User: The target is LptC, the LPS export ABC transporter periplasmic protein from Aequoribacter fuscus, and the sequence used, which may be one domain of it, is: MTRKRIQTIVLCVAAAIAWQFYDDIDMRDAPPELPRDMLQTYLKNSETVRFDTNGQAKDSVGAEEIRYFTGVARGELTNASISRTLTLSESWSASAMRGTVFEDNQTVELQGQVVLNHDSNDIQLTTDRLRLDLVKDIASTDAIVTLAHHGATTQSEGLTADLKQQSFHFTHKVTSVYAPLEP
The starting binder is an antibody Fv with a heavy chain (H:) and a light chain (L:), each numbered sequentially from its first residue: VH: EVQLVESGGGLVQPGGSLRLSCAASGFTVRDYQMHWVRQAPGKGLEWVASIFPEYDVPSYADSVKGRFTISADTSKNTAYLQMNSLRAEDTAVYYCARFGPYGPPVSEEEREKYRHYWGQGTLVTVSS VL: DIQMTQSPSSLSASVGDRVTITCRASQSKVYELAWYQQKPGKAPKLLIYSATTLQSGVPSRFSGSRSGTDFTLTISSLQPEDFATYYCQQRFLLRSTFGQGTKVEIK

The two are predicted to dock like this:
Amino acid sequence: MTRKRIQTIVLCVAAAIAWQFYDDIDMRDAPPELPRDMLQTYLKNSETVRFDTNGQAKDSVGAEEIRYFTGVARGELTNASISRTLTLSESWSASAMRGTVFEDNQTVELQGQVVLNHDSNDIQLTTDRLRLDLVKDIASTDAIVTLAHHGATTQSEGLTADLKQQSFHFTHKVTSVYAPLEP
Amino acid sequence: EVQLVESGGGLVQPGGSLRLSCAASGFTVRDYQMHWVRQAPGKGLEWVASIFPEYDVPSYADSVKGRFTISADTSKNTAYLQMNSLRAEDTAVYYCARFGPYGPPVSEEEREKYRHYWGQGTLVTVSS
Amino acid sequence: DIQMTQSPSSLSASVGDRVTITCRASQSKVYELAWYQQKPGKAPKLLIYSATTLQSGVPSRFSGSRSGTDFTLTISSLQPEDFATYYCQQRFLLRSTFGQGTKVEIK
Repeated sequence: MTRKRIQTIVLCVAAAIAWQFYDDIDMRDAPPELPRDMLQTYLKNSETVRFDTNGQAKDSVGAEEIRYFTGVARGELTNASISRTLTLSESWSASAMRGTVFEDNQTVELQGQVVLNHDSNDIQLTTDRLRLDLVKDIASTDAIVTLAHHGATTQSEGLTADLKQQSFHFTHKVTSVYAPLEP
Repeated sequence: EVQLVESGGGLVQPGGSLRLSCAASGFTVRDYQMHWVRQAPGKGLEWVASIFPEYDVPSYADSVKGRFTISADTSKNTAYLQMNSLRAEDTAVYYCARFGPYGPPVSEEEREKYRHYWGQGTLVTVSS
Repeated sequence: DIQMTQSPSSLSASVGDRVTITCRASQSKVYELAWYQQKPGKAPKLLIYSATTLQSGVPSRFSGSRSGTDFTLTISSLQPEDFATYYCQQRFLLRSTFGQGTKVEIK
């Protein structure tokens, strides 16, 4: 059940890729023995929205450019954004200059000025790279990461975040600063 | 000291091409968002293009997409804007800029990364 | 792209007045909001970044605030050197949009 919802996000990206590719080239008759790492689909300025099995909660994947490699089940995105509704009142979104979707592992690797927002709690996480486990809704990094929440800022080397539980484990060199308020 | 110096502006006829350069010093362009922003005479600021050189990821305003190409040569610490198929409405002062990362700084030492730097601009005139 | 609607387009005020300039974003996906001052013939000068953070060397009479998609630049007591045009700038990923500008004239 949970795996079907996570796989649906990945499939929505693949479906958007295939739909756009169909308009540009004829994939119905593509050569049957293409190399595994050959580019199979190229999309520009795409955005896909998915509803869950309850007719609620939207997942959204957008990118300025998507290159999908069907033989290895990998999508490469530029100027990527991803969002997911966890409950009726909780959602997260993430964006980066590059993203790689690994369909087999149901993971996403984001690179380049990564921003993750958890909108219900006004939490913003910034880092150079972030791994998203779409099965477990876990975000992790070993890079320098900064989390901002209600005027407080925490920085560390490394983080693991459970986005459903809203728990954040900071690994090394943890520094917290409460932003001063001017009278 | 961070400096950005634009060059390559001039007079060009409609349909022509021009290449702008932005030589940077005091920081490594690979690690920052580098932007071109233009200002037509008597008009406001208009974002044109940007690149994050580490990942070689560019982005373009709709008004220039397909005609302009932004690039960076990290060995020369320089960003470029190749402008093709120029039109009269491309007439402007073109600024190179470095913009900081997202989010607030955690310390005074980090504030330097968040500073925005602009060059003095180079004039491009597209006229018959 | 996210549109930034800046108002007013111009204003006249006296030295000592409180001046407020607003920008409204068309979407909530604004990762960075900056305020700039530009004087004729000069490059823009950063006043505020991250919506509320005052740039080093900028007088404390300048302040910024955010409420949802509404962003405000305030000059608490206008000085003669504050004659200039002011712009807001938003960034989302590598894309950016500027407000139309507000010309502040000293009476």

Advisor: The structures and the effects described here are all computed by a structure prediction model that scores the interface, and no experiment has confirmed any of them.

User: Take H:Y55->V/L:Y31->V first. H:Y55, in CDR-H2, rests against the target's R98, Q111 and G112, and its backbone hydrogen-bonds to R98. L:Y31, in CDR-L1, hydrogen-bonds to the target's S95 and also touches V115. What happens when both tyrosines become valine?

Advisor: The modelled interaction gets stronger, and this mutant becomes the current lead. H:V55 keeps the backbone hydrogen bond to R98 and still touches R98 and Q111, but gives up G112. L:V31 loses S95 and only grazes V115. The backbone bond plausibly survives because it doesn't depend on the side chain. The contacts mostly shrink, so they don't explain the gain, and the two changes can't be separated.

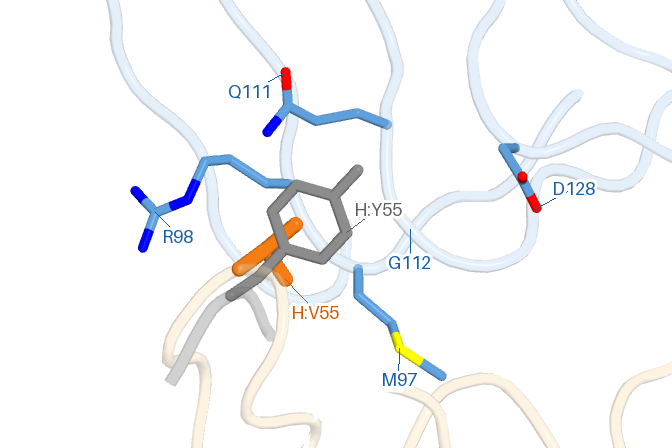
H:Y55->V beside the target's M97, R98, Q111, G112 and D128, with the old side chain in gray, the new one in orange and target residues in blue. In every panel, a dashed line is a polar contact in that particular model; some don't hold up in repeat predictions, and the text doesn't count them.

User: Next is L:L54->D/L:L94->F. L:L54, in CDR-L2, sits against the target's P183. L:L94, in CDR-L3, lies against N79 and M97. One change brings in a charge, the other an aromatic ring. How does the pair fare?

Advisor: It falls well behind the current lead in the prediction, so the lead stays. The model no longer settles on a reliable placement, which leaves no new contacts to read. A likely factor is that aspartate puts a charge where a greasy side chain met a proline, but the larger ring at L:94 could matter just as much.

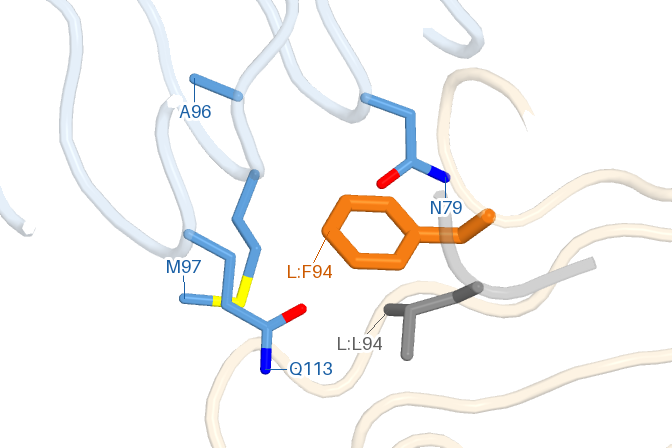
L:L94->F with the target's N79, A96, M97 and Q113.

User: What about H:S59->A/H:P105->R? H:S59, in CDR-H2, hydrogen-bonds to the target's E64, while H:P105, in CDR-H3, touches L181.

Advisor: This mutant is predicted to destabilize the complex strongly, and the current lead is kept. Its binding arrangement is too uncertain to list contacts. Alanine can't make the side-chain hydrogen bond that serine offers E64, and arginine brings a long, charged chain to a spot beside a leucine. Either may contribute; the pair doesn't say which.

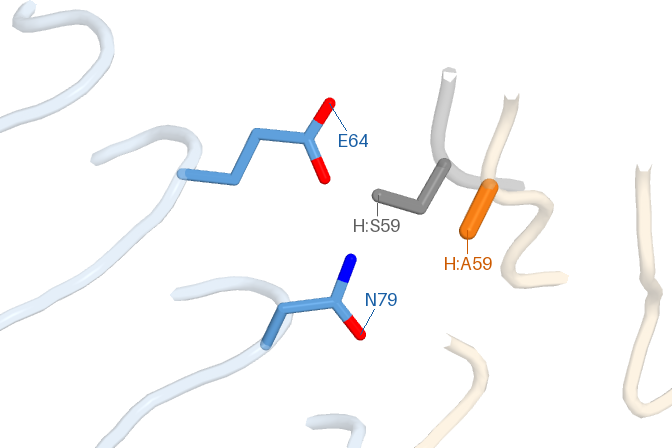
H:S59->A with the target's E64 and N79.

User: Now two CDR-H3 changes, H:V106->M/H:R111->I. H:V106 rests against the target's T153 and Q155. H:R111 hydrogen-bonds through its side chain to the backbone of E182. Does a longer greasy residue at one site make up for losing the arginine at the other?

Advisor: The mutant comes out behind, by a plain margin, and the lead doesn't change. H:M106 keeps T153 and Q155 and adds T175 and V177, so it touches more of the target. H:I111 has no lasting contact, and L:L54 also lets go of P183. The likeliest cost is the hydrogen bond to E182, which isoleucine's side chain can't make, though the methionine isn't cleared of blame.

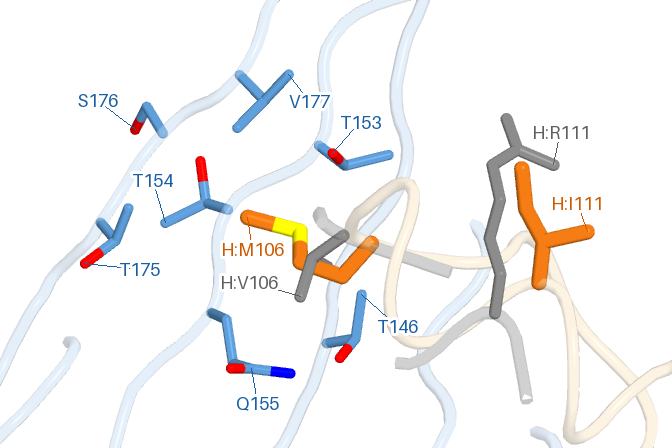
H:V106->M and H:R111->I near the target's T146, T153, T154, Q155, T175, S176 and V177.

User: Consider H:Q33->H/H:G103->H. H:Q33, in CDR-H1, touches the target's M97 and Q113 and hydrogen-bonds to Q113. H:G103, in CDR-H3, just brushes Q124 and T126. Can histidine serve at both?

Advisor: The modelled interaction gets much weaker, and the current lead stands. No dependable pose emerges. Histidine is also polar, so lost polarity is a poor explanation at H:33. At H:103 it adds a bulky side chain where glycine has none, which may crowd the loop, but the two effects remain tangled.

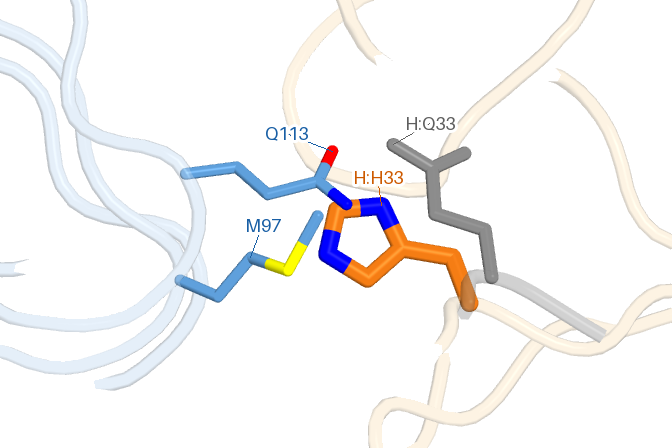
H:Q33->H laid onto the earlier design's pose, with the target's M97 and Q113.

User: Then H:D31->E/L:F92->K. H:D31, in CDR-H1, grazes the target's Q113, and L:F92, in CDR-L3, sits against S95. The first change keeps the charge; the second swaps an aromatic ring for a positive one.

Advisor: There is essentially no change in the prediction, so the lead carries on as it was. H:E31 still grazes Q113, as its matching charge would suggest. L:K92 loses its steady hold on the target, yet the pair pays no clear price, which suggests the contact between L:F92 and S95 adds little.

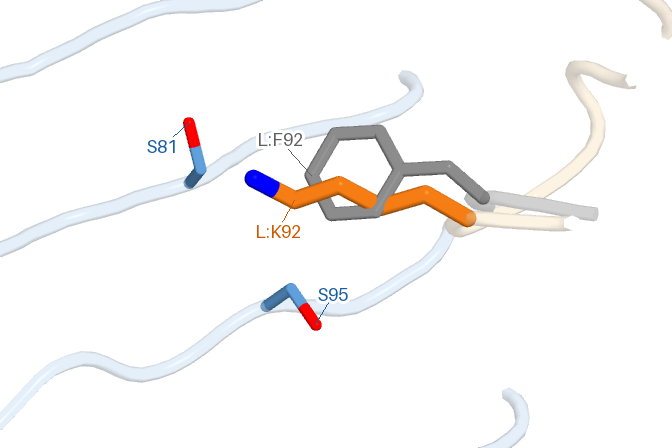
L:F92->K with the target's S81 and S95.

User: How about H:R111->K/L:L93->W? H:R111 again holds the backbone of the target's E182 with its side chain. L:L93, in CDR-L3, nestles among N79, A80, S95 and A96.

Advisor: It lands far behind the current lead, which is retained, and the model can't place the complex with confidence. Lysine keeps the positive charge, so charge alone wouldn't account for the drop. Tryptophan is much larger than leucine and may not fit among those four residues, but that remains an inference from a double change.

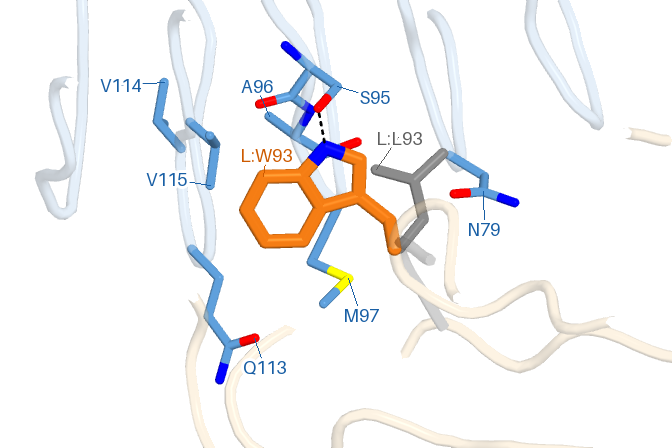
L:L93->W with the target's N79, S95, A96, M97, Q113, V114 and V115.

User: L:L54->Y/L:L94->F pairs an uncharged aromatic at L:54 with phenylalanine at L:94. In the lead, L:L54 touches the target's P183, and L:L94 touches N79 and M97. What does the model make of it?

Advisor: The mutant is predicted to destabilize the complex by a large margin, and the lead remains. Again there is no trustworthy pose. L:L94->F has now failed beside both a charged and an uncharged partner, so the added size at L:94 is a reasonable suspect. It still hasn't been tested alone.

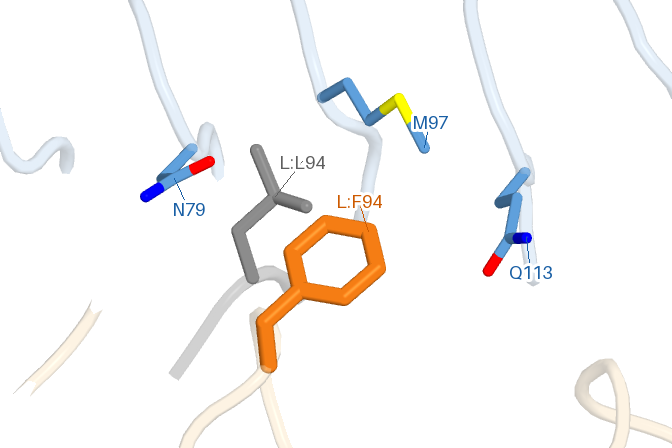
L:L94->F with the target's N79, M97 and Q113.

User: Try H:P101->N/L:L94->Y. H:P101, in CDR-H3, only skims the target's Q113, and L:L94 has the same N79 and M97 contacts as before.

Advisor: The modelled interaction weakens greatly, and the current lead is unchanged. The placement is lost here too. Tyrosine is bulkier than leucine and carries a polar hydroxyl, a doubtful match for the neighborhood of M97. Replacing proline with asparagine could also loosen the loop, so the blame stays shared.

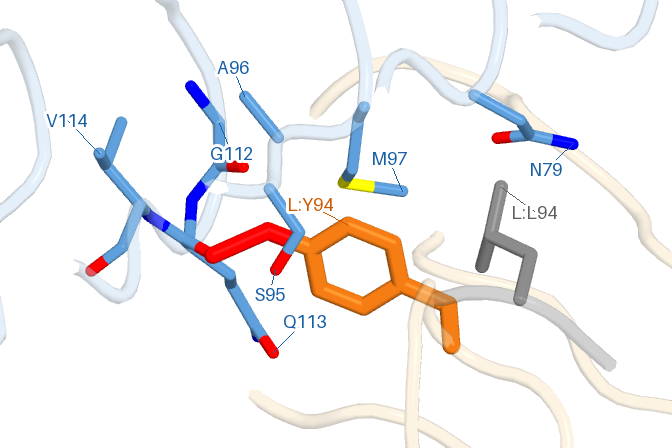
L:L94->Y with the target's N79, S95, A96, M97, G112, Q113 and V114.

User: And H:P58->Q/L:L94->Y? H:P58, in CDR-H2, lightly touches the target's E64 and N79. L:L94 still rests against N79 and M97.

Advisor: This one also comes out far behind, and the lead holds. The model gives no firm interface to inspect. Tyrosine at L:94 has now done badly with two different partners, which fits the idea that a large ring is poorly accommodated there, without ruling out harm from glutamine at H:58.

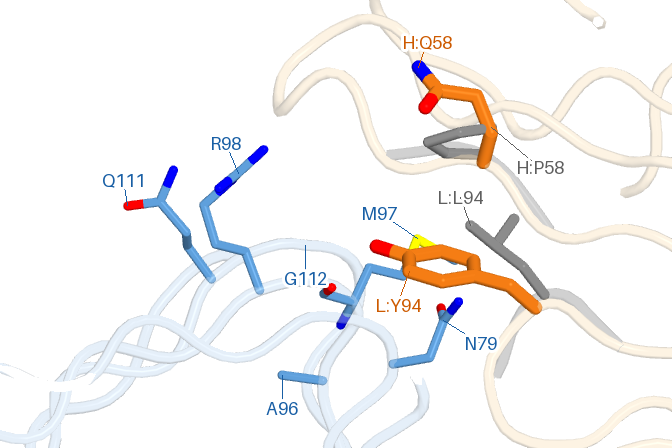
L:L94->Y and H:P58->Q laid onto the earlier design's pose, with the target's N79, A96, M97, R98, Q111 and G112.

User: Next, H:D56->P/H:G103->L. H:D56, in CDR-H2, skims the target's R98, and H:G103 brushes Q124 and T126.

Advisor: A strongly destabilized complex is predicted, and the current lead stays in place. No confident arrangement is left to describe. Proline removes a negative charge close to a positive arginine, and leucine adds bulk at a glycine. Both are plausible costs, and this pair can't rank them.

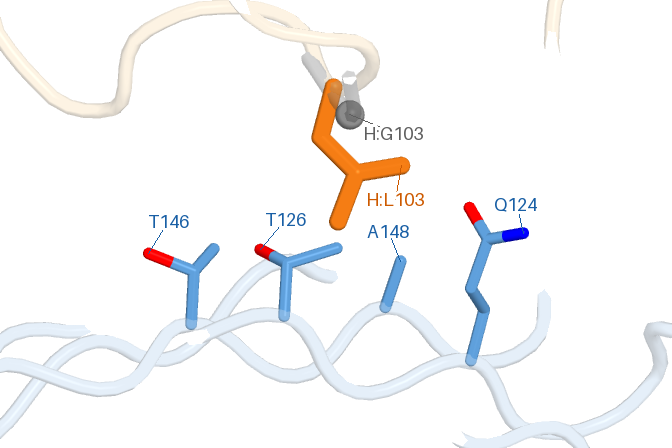
H:G103->L with the target's Q124, T126, T146 and A148.

User: H:V55->W/L:R95->N returns to H:55. H:V55 touches the target's R98 and Q111 and keeps the backbone hydrogen bond to R98. L:R95, in CDR-L3, comes just within reach of E64. Would a large aromatic at H:55 help?

Advisor: Not in this pairing: the modelled interaction becomes much weaker, and the lead is kept. The pose is unreliable. Tryptophan may be too large for the site, while asparagine gives up a positive charge near the acidic E64. Either could matter.

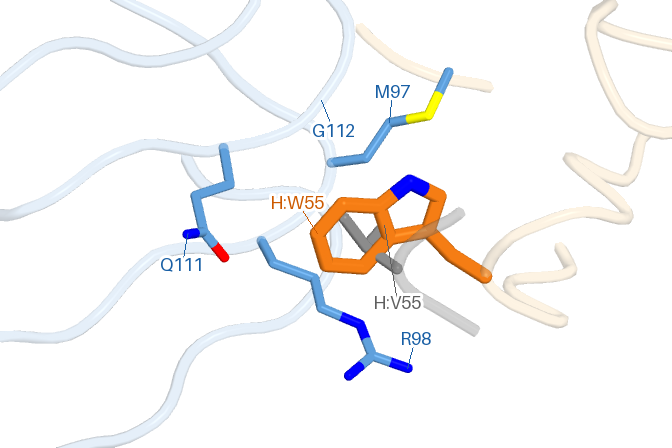
H:V55->W with the target's M97, R98, Q111 and G112.

User: What of H:P58->T/H:S107->T? H:P58 grazes the target's E64 and N79, and H:S107, in CDR-H3, grazes L181.

Advisor: The mutant comes out level with the current lead, which therefore stays. H:T58 keeps the same light touches, and H:T107 loses its own. Elsewhere H:V55 gains G112 and L:L54 lets go of P183. These are small changes at the edge of the contact, in keeping with an unchanged prediction.

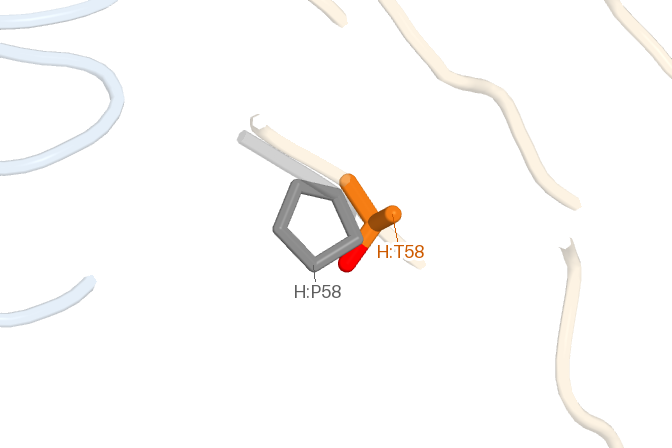
H:P58->T, with no target residue close enough to be drawn.

User: Now H:Y102->P/L:V30->F. H:Y102, in CDR-H3, rests against the target's V115. L:V30, in CDR-L1, has no lasting contact.

Advisor: The mutant comes out ahead in the prediction and takes over as the current lead. H:P102 keeps V115 and adds Q113, while L:F30 now covers S93, A94 and S95. There are costs: H:V106 loses Q155, and H:E54 ends up near D128, where like charges should repel. The new surface covered by the phenylalanine probably helps, but the proline changed with it.

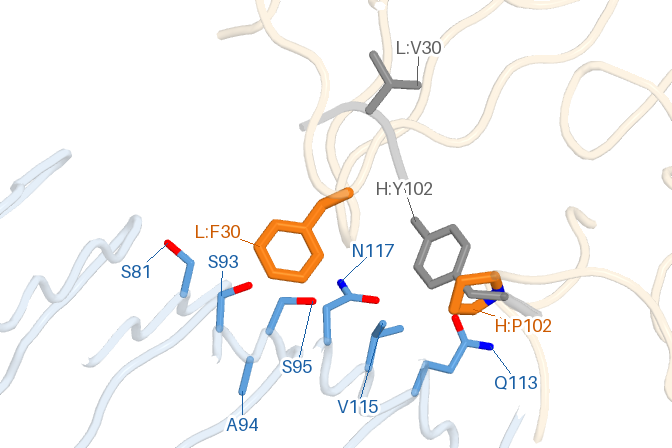
H:Y102->P and L:V30->F with the target's S81, S93, A94, S95, Q113, V115 and N117.

User: On that new lead, how does H:F52->H/L:L94->S do? H:F52, in CDR-H2, lies against the target's M97, G112 and Q113, and L:L94 now touches M97 alone.

Advisor: It drops far behind, so the lead is unchanged. Here the contacts can be read. H:H52 keeps only M97, and L:S94 swaps M97 for a hydrogen bond to N79. H:S59 also bonds to N79, H:V106 regains Q155, and H:E54 moves out of D128's reach. Against that, H:Q33 loses its hydrogen bond to Q113 and H:V55 loses Q111. Two greasy side chains have become polar ones around M97, and the new hydrogen bonds don't appear to compensate.

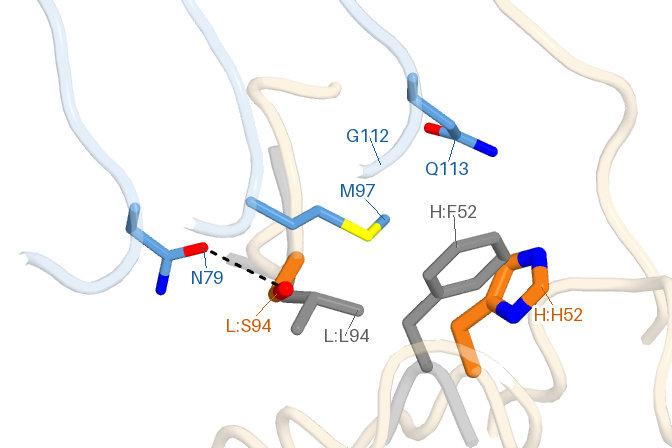
H:F52->H and L:L94->S with the target's N79, M97, G112 and Q113.

User: And H:G103->Q/L:L94->W? H:G103 faintly touches the target's Q124, and L:L94 rests against M97.

Advisor: The complex is predicted to be strongly destabilized, and the lead survives. The model offers no reliable pose. Both changes add a good deal of bulk, which may be more than either site tolerates, though they were made together.

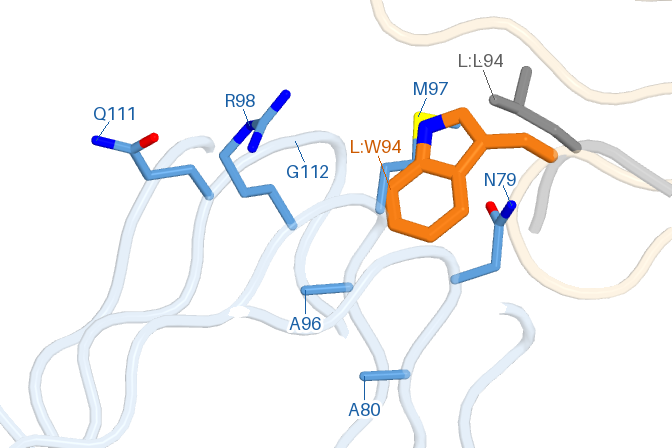
L:L94->W laid onto the earlier design's pose, with the target's N79, A80, A96, M97, R98, Q111 and G112.

User: That was the last mutant. Which design is best overall, and how does it differ from the start?

Advisor: The best is the lead carrying H:Y55->V, H:Y102->P, L:V30->F and L:Y31->V. Its modelled interaction is much stronger than the starting design's, although the interface is predicted with only moderate confidence. Its sequence is: VH: EVQLVESGGGLVQPGGSLRLSCAASGFTVRDYQMHWVRQAPGKGLEWVASIFPEVDVPSYADSVKGRFTISADTSKNTAYLQMNSLRAEDTAVYYCARFGPPGPPVSEEEREKYRHYWGQGTLVTVSS VL: DIQMTQSPSSLSASVGDRVTITCRASQSKFVELAWYQQKPGKAPKLLIYSATTLQSGVPSRFSGSRSGTDFTLTISSLQPEDFATYYCQQRFLLRSTFGQGTKVEIK

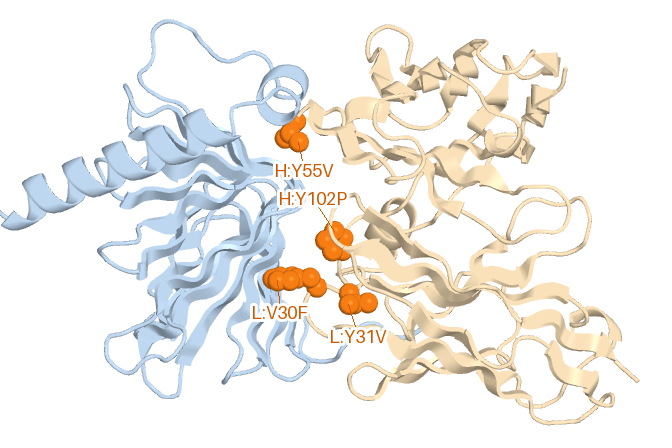
The whole final complex, with the target in pale blue, the binder in pale orange and the side chains that differ from the start as orange spheres.

User: So what does this target want from a binder?

Advisor: The predictions favor a greasy center around the target's M97, framed by polar contacts. H:F52 and L:L94 both meet M97. Every mutant that changes L:L94, whether to F, Y, W or S, fares far worse, so keeping leucine is the safest reading, even though each had a partner change. L:L93 fills the neighboring patch of N79, A80, S95 and A96, and tryptophan there looks risky.

Around that center, keep H:Q33 for its hydrogen bond to Q113, H:S59 for E64, and H:E110 for Q155. L:R95 and L:K29 are modelled in salt bridges with E64 and D119, so positive charge suits both places. H:R111 is worth keeping, since both mutants that replace it lose ground.

At H:55, a small valine is in the improved design and tryptophan is in a failed one. At H:102 and L:30, proline and phenylalanine arrive together in a mutant that gains, so their shares are unknown. H:G103 should probably stay glycine, because H, L and Q all appear in mutants that do much worse.

The edges look more forgiving. H:D31->E with L:F92->K, and H:P58->T with H:S107->T, leave the prediction about where it was.

Avoid oversized rings at L:94, polar replacements around M97, and negative charge near D128. H:E54 already sits close to D128, so a neutral or positive residue there is a sensible idea that none of these mutants tests.